Side-chain preferences of a minibinder for a Sel1 repeat protein

The starting design was a 63-residue minibinder that rested its first and third helices against a Sel1 repeat family protein from Sporofaciens musculi, or possibly one domain of that protein. All structures and outcomes described here were computed, with the modelled interface as the basis for comparison, and none was measured.

Target sequence: MVSTKGEEDYRNGHRCLMTSNSYNLRDAMIYFEKAADEGHIEAAFQLGYLYLAGEPQIARNCEKALSCFEKCAEAGMSKAKYEVAKFYLEGIGVESDEKKAFELLVEAFREGFYLASGELYKCYEKGKGTEVDIDKALEYNGYARQMGLQGAEVDFIHLAALKNPNINEEGKLIY

Starting binder sequence: MSRIEVLKWMKDRVKKSSKSSDELLEVIDEAIKLAKDHPQNDEDAQKAYQKALRKFLKFQAKQ

Folding the sequences together gives this model.
């Protein structure tokens, strides 16, 4: 539940970001921390970005960034589930856990965060957190291509070659 | 994570948001170019990175 105090602190953190002065990130972090402690989920999400990307003003802390995103994911924020999944896939600030990452990606996708398709088709292709399933990889690659995700068209050619041995990795028939 | 990896991470989120921003994508791409061409302590690369981050945080807050 978001309190009136939490919303005020979030707005103050946002005001720190609205100035052209690049040195306000630390102040924004302080306000977002206060807002997050009051239950403000968008503030917790912004705070995660600051821990991940706020250098040099904020020392990078991948463990704290993950903690912020996990709080948001537990609150049902689909884009945060996607972020947490990537941390677990890549072992950023945490020991890798491909099964947990896969489950979070599925949840995010089912909730309408279709960017997750970009990771899901790779999971099905390589067996990350799930059994290899090239048909499912092709299905999710289709969503990724519809969204214009970078690399999805090239990966489609590769996936198609896995299903059709008469097609090379350039998408051409081999005799 | 490297600065380039963080910038690519930002770019991906902007491209796939419901309200993509061509201006922000250009700012991020410039930051990536400078990060590739210059050492980590380069002033122009640092300014470009900080500009990209600030604009990205504003963009995310409006989503």
């Amino acid at each position: 539940m978001v309190s009136t105090k939490g919303e005020e602190d979030y707005r103050n953190g946002h005001r720190c970001l609205m100035t052209s002065n690049s040195y306000n990130l630390r102040d924004a972090m302080i306000y977002f921390e206060k807002a997050a402690d009051e239950g403000h989920i968008e503030a917790a999400f912004q705070l995660g970005y600051l821990y991940l990307a706020g250098e040099p003003q904020i020392a990078r802390n991948c463990e704290k960034a993950l903690s912020c995103f996990e709080k948001c994911a537990e609150a049902g924020m689909s884009k945060a589930k996607y972020e947490v999944a990537k941390f677990y896939l890549e072992g950023i600030g945490v020991e890798s856990d491909e099964k947990k990452a896969f489950e979070l990606l599925v949840e995010a996708f089912r909730e309408g965060f279709y960017l997750a398709s970009g990771e899901l088709y790779k999971c099905y292709e390589k067996g990350k957190g799930t059994e290899v399933d090239i048909d499912k990889a092709l299905e999710y690659n289709g969503y990724a291509r519809q969204m214009g995700l970078q690399g999805a068209e090239v990966d489609f050619i590769h996936l198609a070659a896995l299903k059709n041995p008469n097609i090379n990795e350039e998408g051409k028939l081999i005799y | 994570m490297s600065r380039i990896e963080v910038l690519k991470w930002m770019k991906d989120r902007v491209k796939k948001s419901s309200k993509s921003s061509d201006e922000l994508l250009e700012v991020i791409d410039e930051a990536i170019k400078l990060a590739k061409d210059h050492p980590q302590n380069d002033e122009d690369a640092q300014k470009a990175y900080q500009k990209a981050l600030r604009k990205f945080l504003k963009f995310q807050a409006k989503q």

From the binder's first helix, Val6 lay against target Ala53, and Trp9 against target Tyr49, Leu52 and Glu83. Binder Arg13 formed a salt bridge with that glutamate, while Lys16 reached target Leu115, Met147 and Leu149. From the third helix, Leu53 met target Ala53, and Phe56, Leu57 and Gln60 gathered around target Tyr49. Each mutant was made from the running best, initially this design, and compared with it. All mutations were in the binder.

Bearing the Arg3Asp substitution, the binder was predicted to bind the target less strongly. Arg3, in the first helix, had made no consistent contact, whereas the aspartate formed a salt bridge with target Arg60. The contacts did not explain the loss, although exposed charge pairs often gain little over their interactions with water.

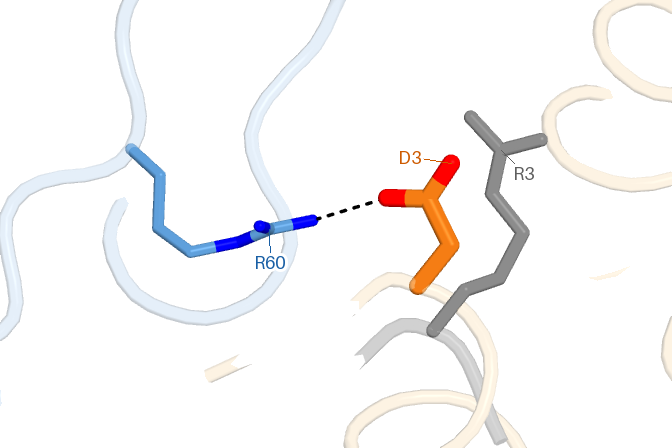
Arg3Asp beside target Arg60, with the old side chain in gray, the new one in orange and target residues in blue. Here and below, any dashes link polar atoms that lie close in one sampled model; only those that persist from model to model count as bonds in the text.

Due to Val6Tyr, the modelled interaction was undermined. Valine had fitted against the small target Ala53, but with tyrosine the binder could not be placed reliably. The phenol ring may have been too large for this spot.

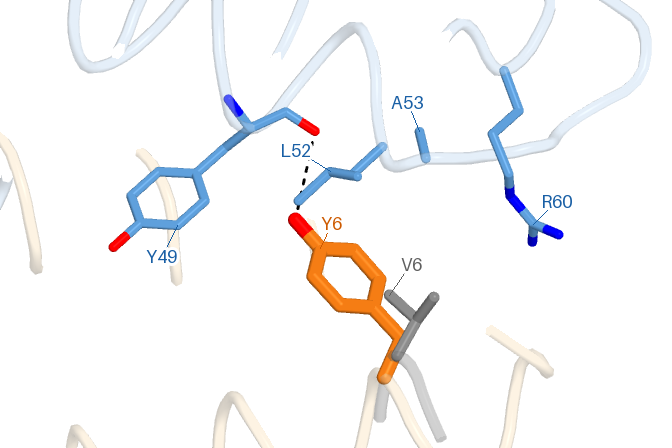
Val6Tyr with target Tyr49, Leu52, Ala53 and Arg60.

The paired Tyr49Leu and Gln60Phe changes hurt predicted binding. Binder Tyr49 had hydrogen-bonded to the backbone of target Ala53, and Gln60 to the target's own Tyr49. Neither replacement side chain could form such a bond, but the mutant's position was uncertain and neither mutation could be singled out.

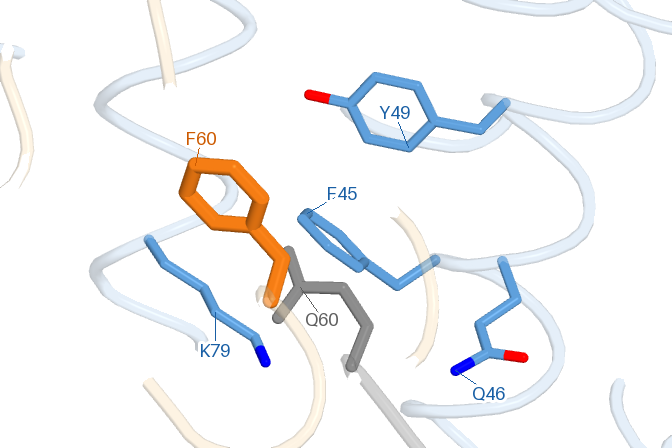
Gln60Phe with target Phe45, Gln46, Tyr49 and Lys79.

Next came Lys58Tyr with Ala61Gln, and the resulting binder was predicted to be about as tight as the running best. Near the end of the third helix, tyrosine only brushed target Met18, against which the lysine had rested, while glutamine kept the alanine's contact with target His14. This edge seemed to tolerate larger residues without rewarding them, and the starting design was retained.

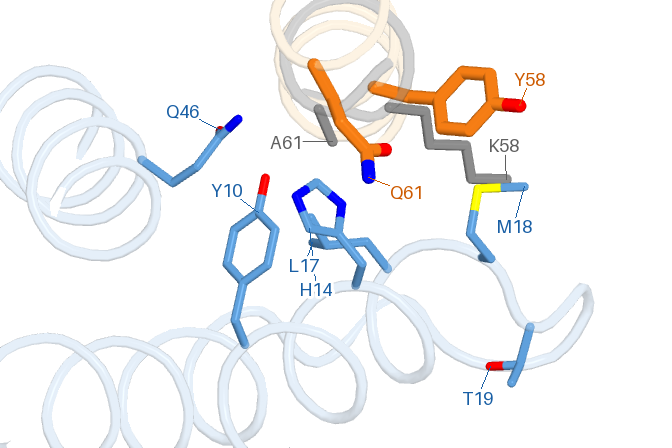
Ala61Gln and Lys58Tyr with target His14, Leu17, Met18 and Gln46.

With Lys15Arg, the binder was expected to bind with essentially unchanged strength. The lysine had grazed target Gln150, and arginine instead hydrogen-bonded to the backbone of Gly148 in the same loop. This peripheral bond apparently added little, and the mutation was not kept.

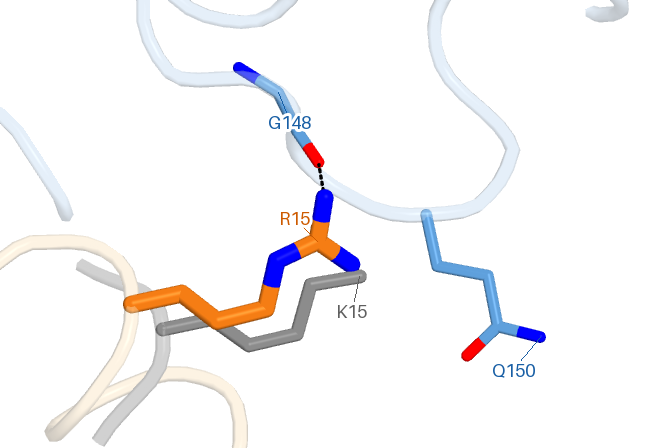
Lys15Arg with target Gly148 and Gln150.

Owing to Asp12Met and Lys58Thr, the computed interaction was weakened. Binder Asp12 had hydrogen-bonded to target Tyr82, and Lys58 had lain against target Met18. Methionine is a poor hydrogen-bond partner and threonine a poor helix former, so either might have contributed, but no dependable arrangement emerged to distinguish them.

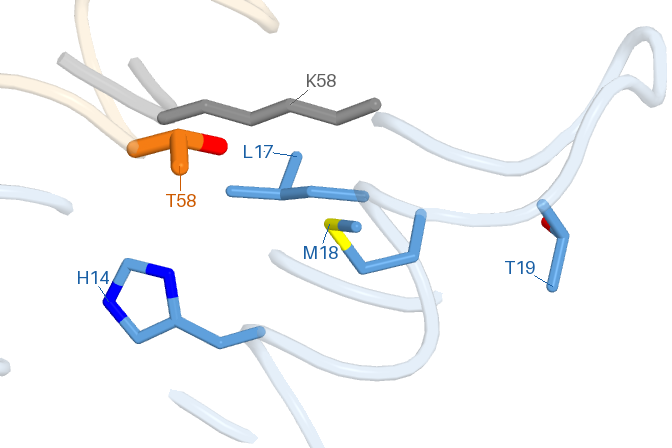
Lys58Thr with target His14, Leu17, Met18 and Thr19.

The combination of Lys15Glu and Asp44Lys helped predicted binding. Position 15 gave up its faint contact with target Gln150, and neither new residue touched the target consistently. Direct contacts therefore did not account for the gain, which might have reflected the redistribution of charge over the binder. Both mutations entered the running best.

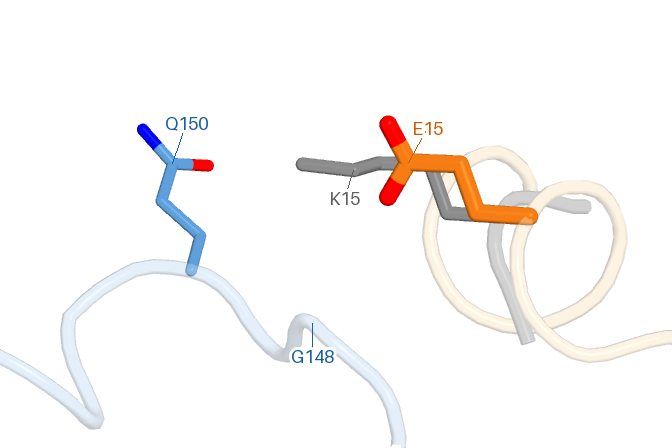
Lys15Glu with target Gly148 and Gln150.

When Ser2Asp and Val6Glu were evaluated together, the result was a far looser predicted binder than the running best. Ser2 had only skimmed target Arg60, whereas Val6 had covered target Ala53. The mutant had no trustworthy placement. A carboxylate against that nonpolar surface was a plausible cause, consistent with the earlier sensitivity of position 6, though the aspartate could not be excluded.

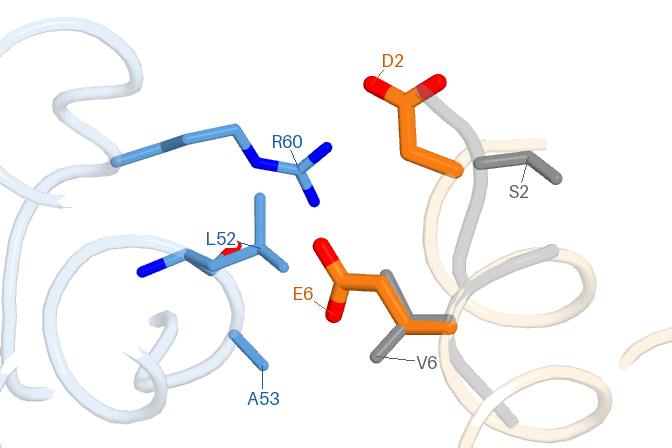
Val6Glu and Ser2Asp, laid onto the earlier design's pose, with target Leu52, Ala53 and Arg60.

Carrying Lys16Asn and Gln60Asn, the binder was predicted to bind more strongly. Asn16 kept the contacts with target Leu115 and Leu149 but no longer reached Met147. Gln60 had by now been only loosely associated with target Phe45, Gln46 and Lys79, as was Asn60. Removing a charge from beside two leucines may have helped, although the mutations were not separated. Both were carried forward.

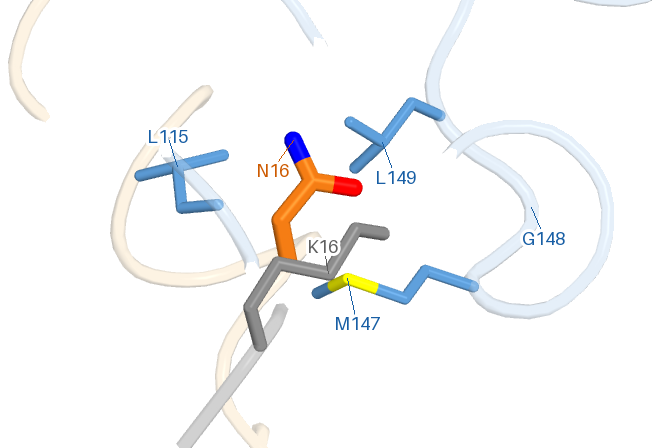
Lys16Asn with target Leu115, Met147, Gly148 and Leu149.

Following Lys58Ile, the modelled interaction was about as strong as before. In the running best, the lysine made only marginal contact with target Met18, while isoleucine settled against both Leu17 and Met18. Despite this better hydrophobic match, the mutant was not adopted.

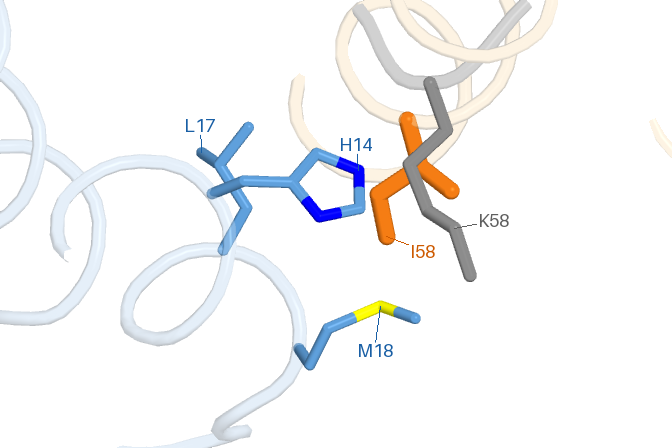
Lys58Ile with target His14, Leu17 and Met18.

The Leu57Tyr change hurt predicted binding severely. Leucine had nestled among target Leu17, Gln46, Tyr49 and Leu50, with a backbone hydrogen bond to Gln46. Tyrosine kept the hydrophobic neighbours and reached target Leu25, but lost Gln46, and binder Tyr49 and Gln50 also lost contacts. The larger ring probably disturbed the seating of the third helix.

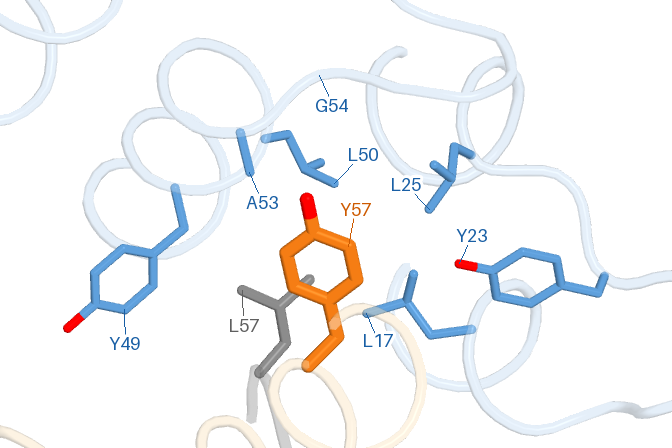
Leu57Tyr with target Leu17, Leu25, Tyr49 and Leu50.

Leu57Glu was then evaluated, and the resulting binder was predicted to be far looser than the running best. No credible bound arrangement was found. Glutamate would have put a charge among target Leu17, Tyr49 and Leu50, so the two substitutions together suggested that this pocket required both leucine's size and its nonpolar character.

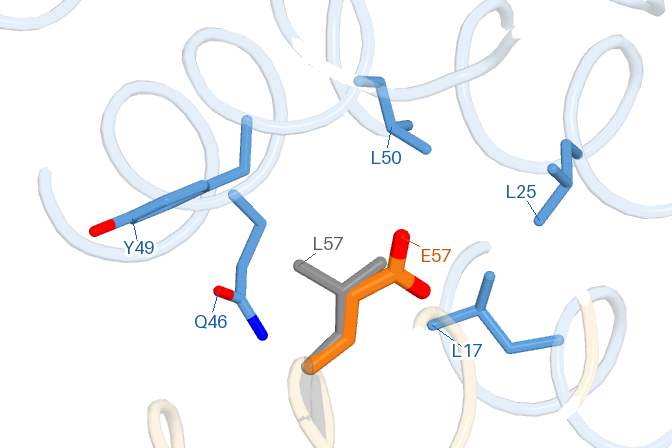
Leu57Glu, laid onto the earlier design's pose, with target Leu17, Leu25, Gln46, Tyr49 and Leu50.

Bearing Arg13Ser and Gln50Met, the binder was expected to bind less strongly. Serine preserved the arginine's hydrogen bond to target Tyr49 but lost the Tyr82 contact and the Glu83 salt bridge. In the third helix, methionine lay against target Leu25 and Pro56, giving up the glutamine's hydrogen bonds to target Gln57 and the Glu55 backbone. Either loss might have mattered, and a new salt bridge from binder Asp12 to target Lys86 did not make up the difference.

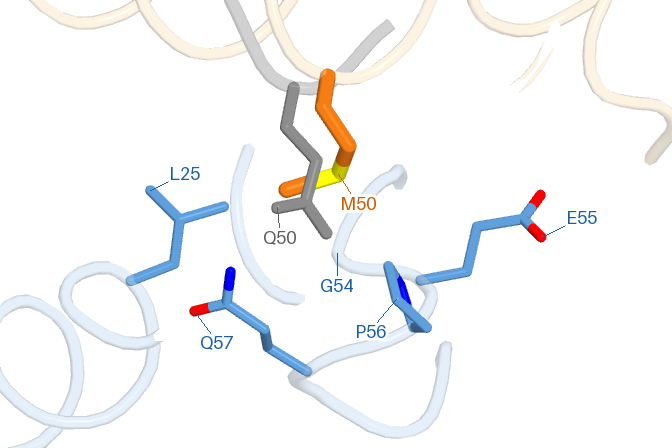
Gln50Met with target Leu25, Glu55, Pro56 and Gln57.

Due to Phe56Trp, the predicted interaction was badly undermined. Both rings lay against target Tyr49. Binder Trp9 lost its hydrogen bond to that tyrosine, but it had also done so in the neutral Lys58Ile mutant. The contacts thus left the large effect unexplained, though the bulkier indole may have crowded the space between the helices.

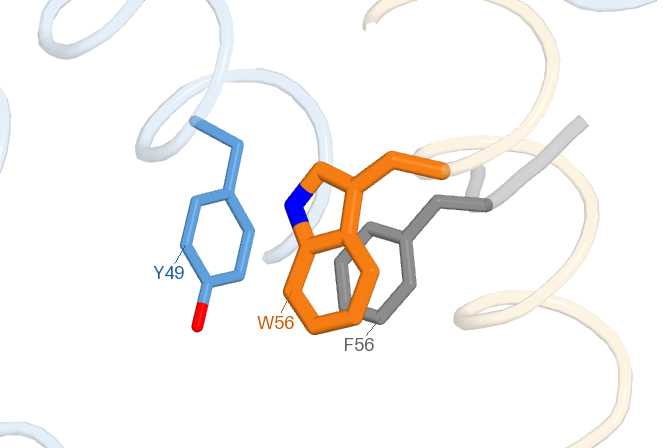
Phe56Trp with target Tyr49.

Together, the Arg13His and Phe56Tyr changes hurt computed binding. Histidine only brushed target Lys79, Phe113 and Leu115, abandoning the arginine's links to Tyr49, Tyr82 and Glu83. Tyr56 stayed against target Tyr49. The lost salt bridge was the more visible defect, but position 56 had already proved sensitive.

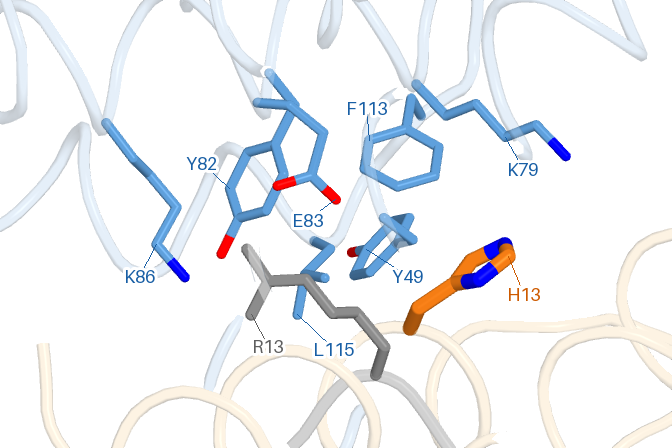
Arg13His with target Tyr49, Lys79, Tyr82, Glu83, Phe113 and Leu115.

Arg13Lys was evaluated with Glu15Ser, giving a much looser predicted binder than the running best. Lysine kept the salt bridge with target Glu83 but lost the Tyr82 contact and the hydrogen bond to target Tyr49. Serine made no lasting contact where glutamate had at most grazed target Gln150. Arginine's broad guanidinium group may have offered more than charge alone, although this mutant also removed a glutamate introduced in an earlier gain.

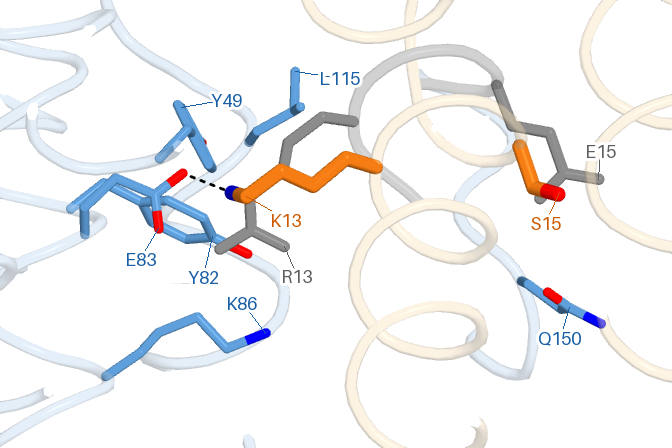
Arg13Lys and Glu15Ser with target Tyr49, Tyr82, Glu83 and Gln150.

With the Leu53Val substitution, the binder was predicted to bind more strongly. Valine retained the contact with target Ala53 and added one with Leu25. The shorter side chain may have let the third helix sit more snugly, since binder Tyr49 now met target Glu55 and Lys58 met target Leu17, even as Gln50 lost its earlier hydrogen bonds. This mutant became the running best.

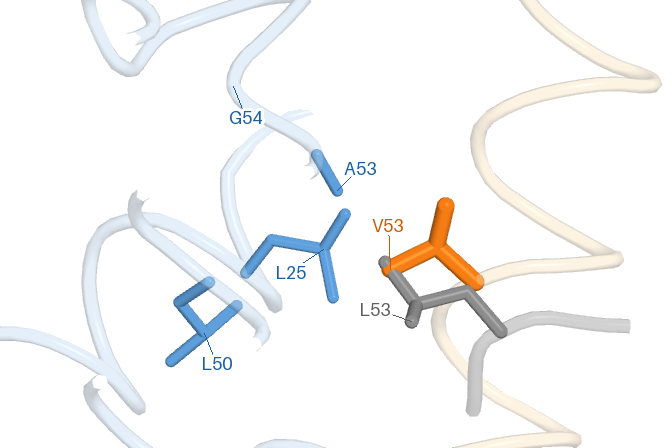
Leu53Val with target Leu25, Leu50, Ala53 and Gly54.

As a result of Gln50Arg and Lys58Ile, the modelled interaction was reinforced. Arginine kept the glutamine's current hydrogen bond to the target Asn21 backbone and its contacts with Leu25 and Pro56, exchanging a bond to Asn24 for contact with Ser22. Isoleucine, like the lysine, covered target Leu17 and Met18, and binder Arg54 gained a hydrogen bond to the Leu17 backbone. The earlier neutrality of Lys58Ile pointed to the arginine, though that comparison had used a different background. Both mutations were retained.

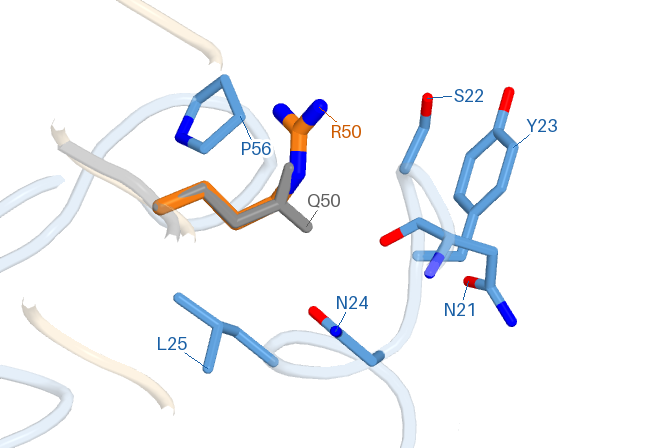
Gln50Arg with target Asn21, Ser22, Asn24, Leu25 and Pro56.

The joint Asp12His and Tyr49Asp change hurt predicted binding. Histidine hydrogen-bonded to target Tyr82, which the aspartate by then scarcely reached. At binder position 49, however, aspartate lost the tyrosine's contacts with target Ala53 and Glu55 and brought a like charge close to that glutamate. This seemed the likelier cause, though it was not isolated.

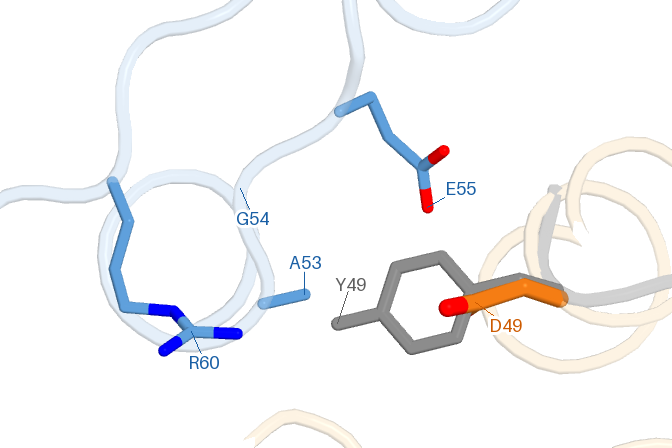
Tyr49Asp with target Ala53, Gly54, Glu55 and Arg60.

The best design overall combined Lys15Glu, Lys16Asn, Asp44Lys, Gln50Arg, Leu53Val, Lys58Ile and Gln60Asn. It was predicted to bind far better than the starting design, and its interface was modelled with confidence.

Final binder sequence: MSRIEVLKWMKDRVENSSKSSDELLEVIDEAIKLAKDHPQNDEKAQKAYRKAVRKFLIFNAKQ

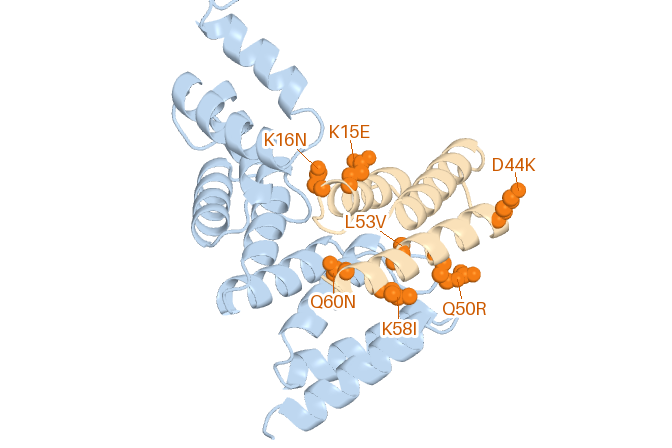
The whole final complex, with the target in pale blue, the binder in pale orange and side chains that differ from the start as orange spheres.

The predictions favored closely fitted nonpolar side chains at the centre of the interface: binder Val6 and Val53 against target Ala53, Leu57 among target Leu17, Tyr49 and Leu50, and Phe56 against target Tyr49. Binder Trp9, never varied, spanned target Leu52, Glu83, Lys86, Phe87 and Ile92. Around this core, and on evidence from paired mutations, they favored Arg13 opposite target Tyr82 and Glu83, a tyrosine at 49 able to bond to the target Ala53 backbone, Arg50 along the target's Asn21 loop, and small neutral amides at 16 and 60. Position 58 was more permissive. The predictions argued against larger rings at 6, 56 and 57, against acidic residues at 57 and probably at 6 and 49, and against relying on an added salt bridge or hydrogen bond at the rim to improve binding.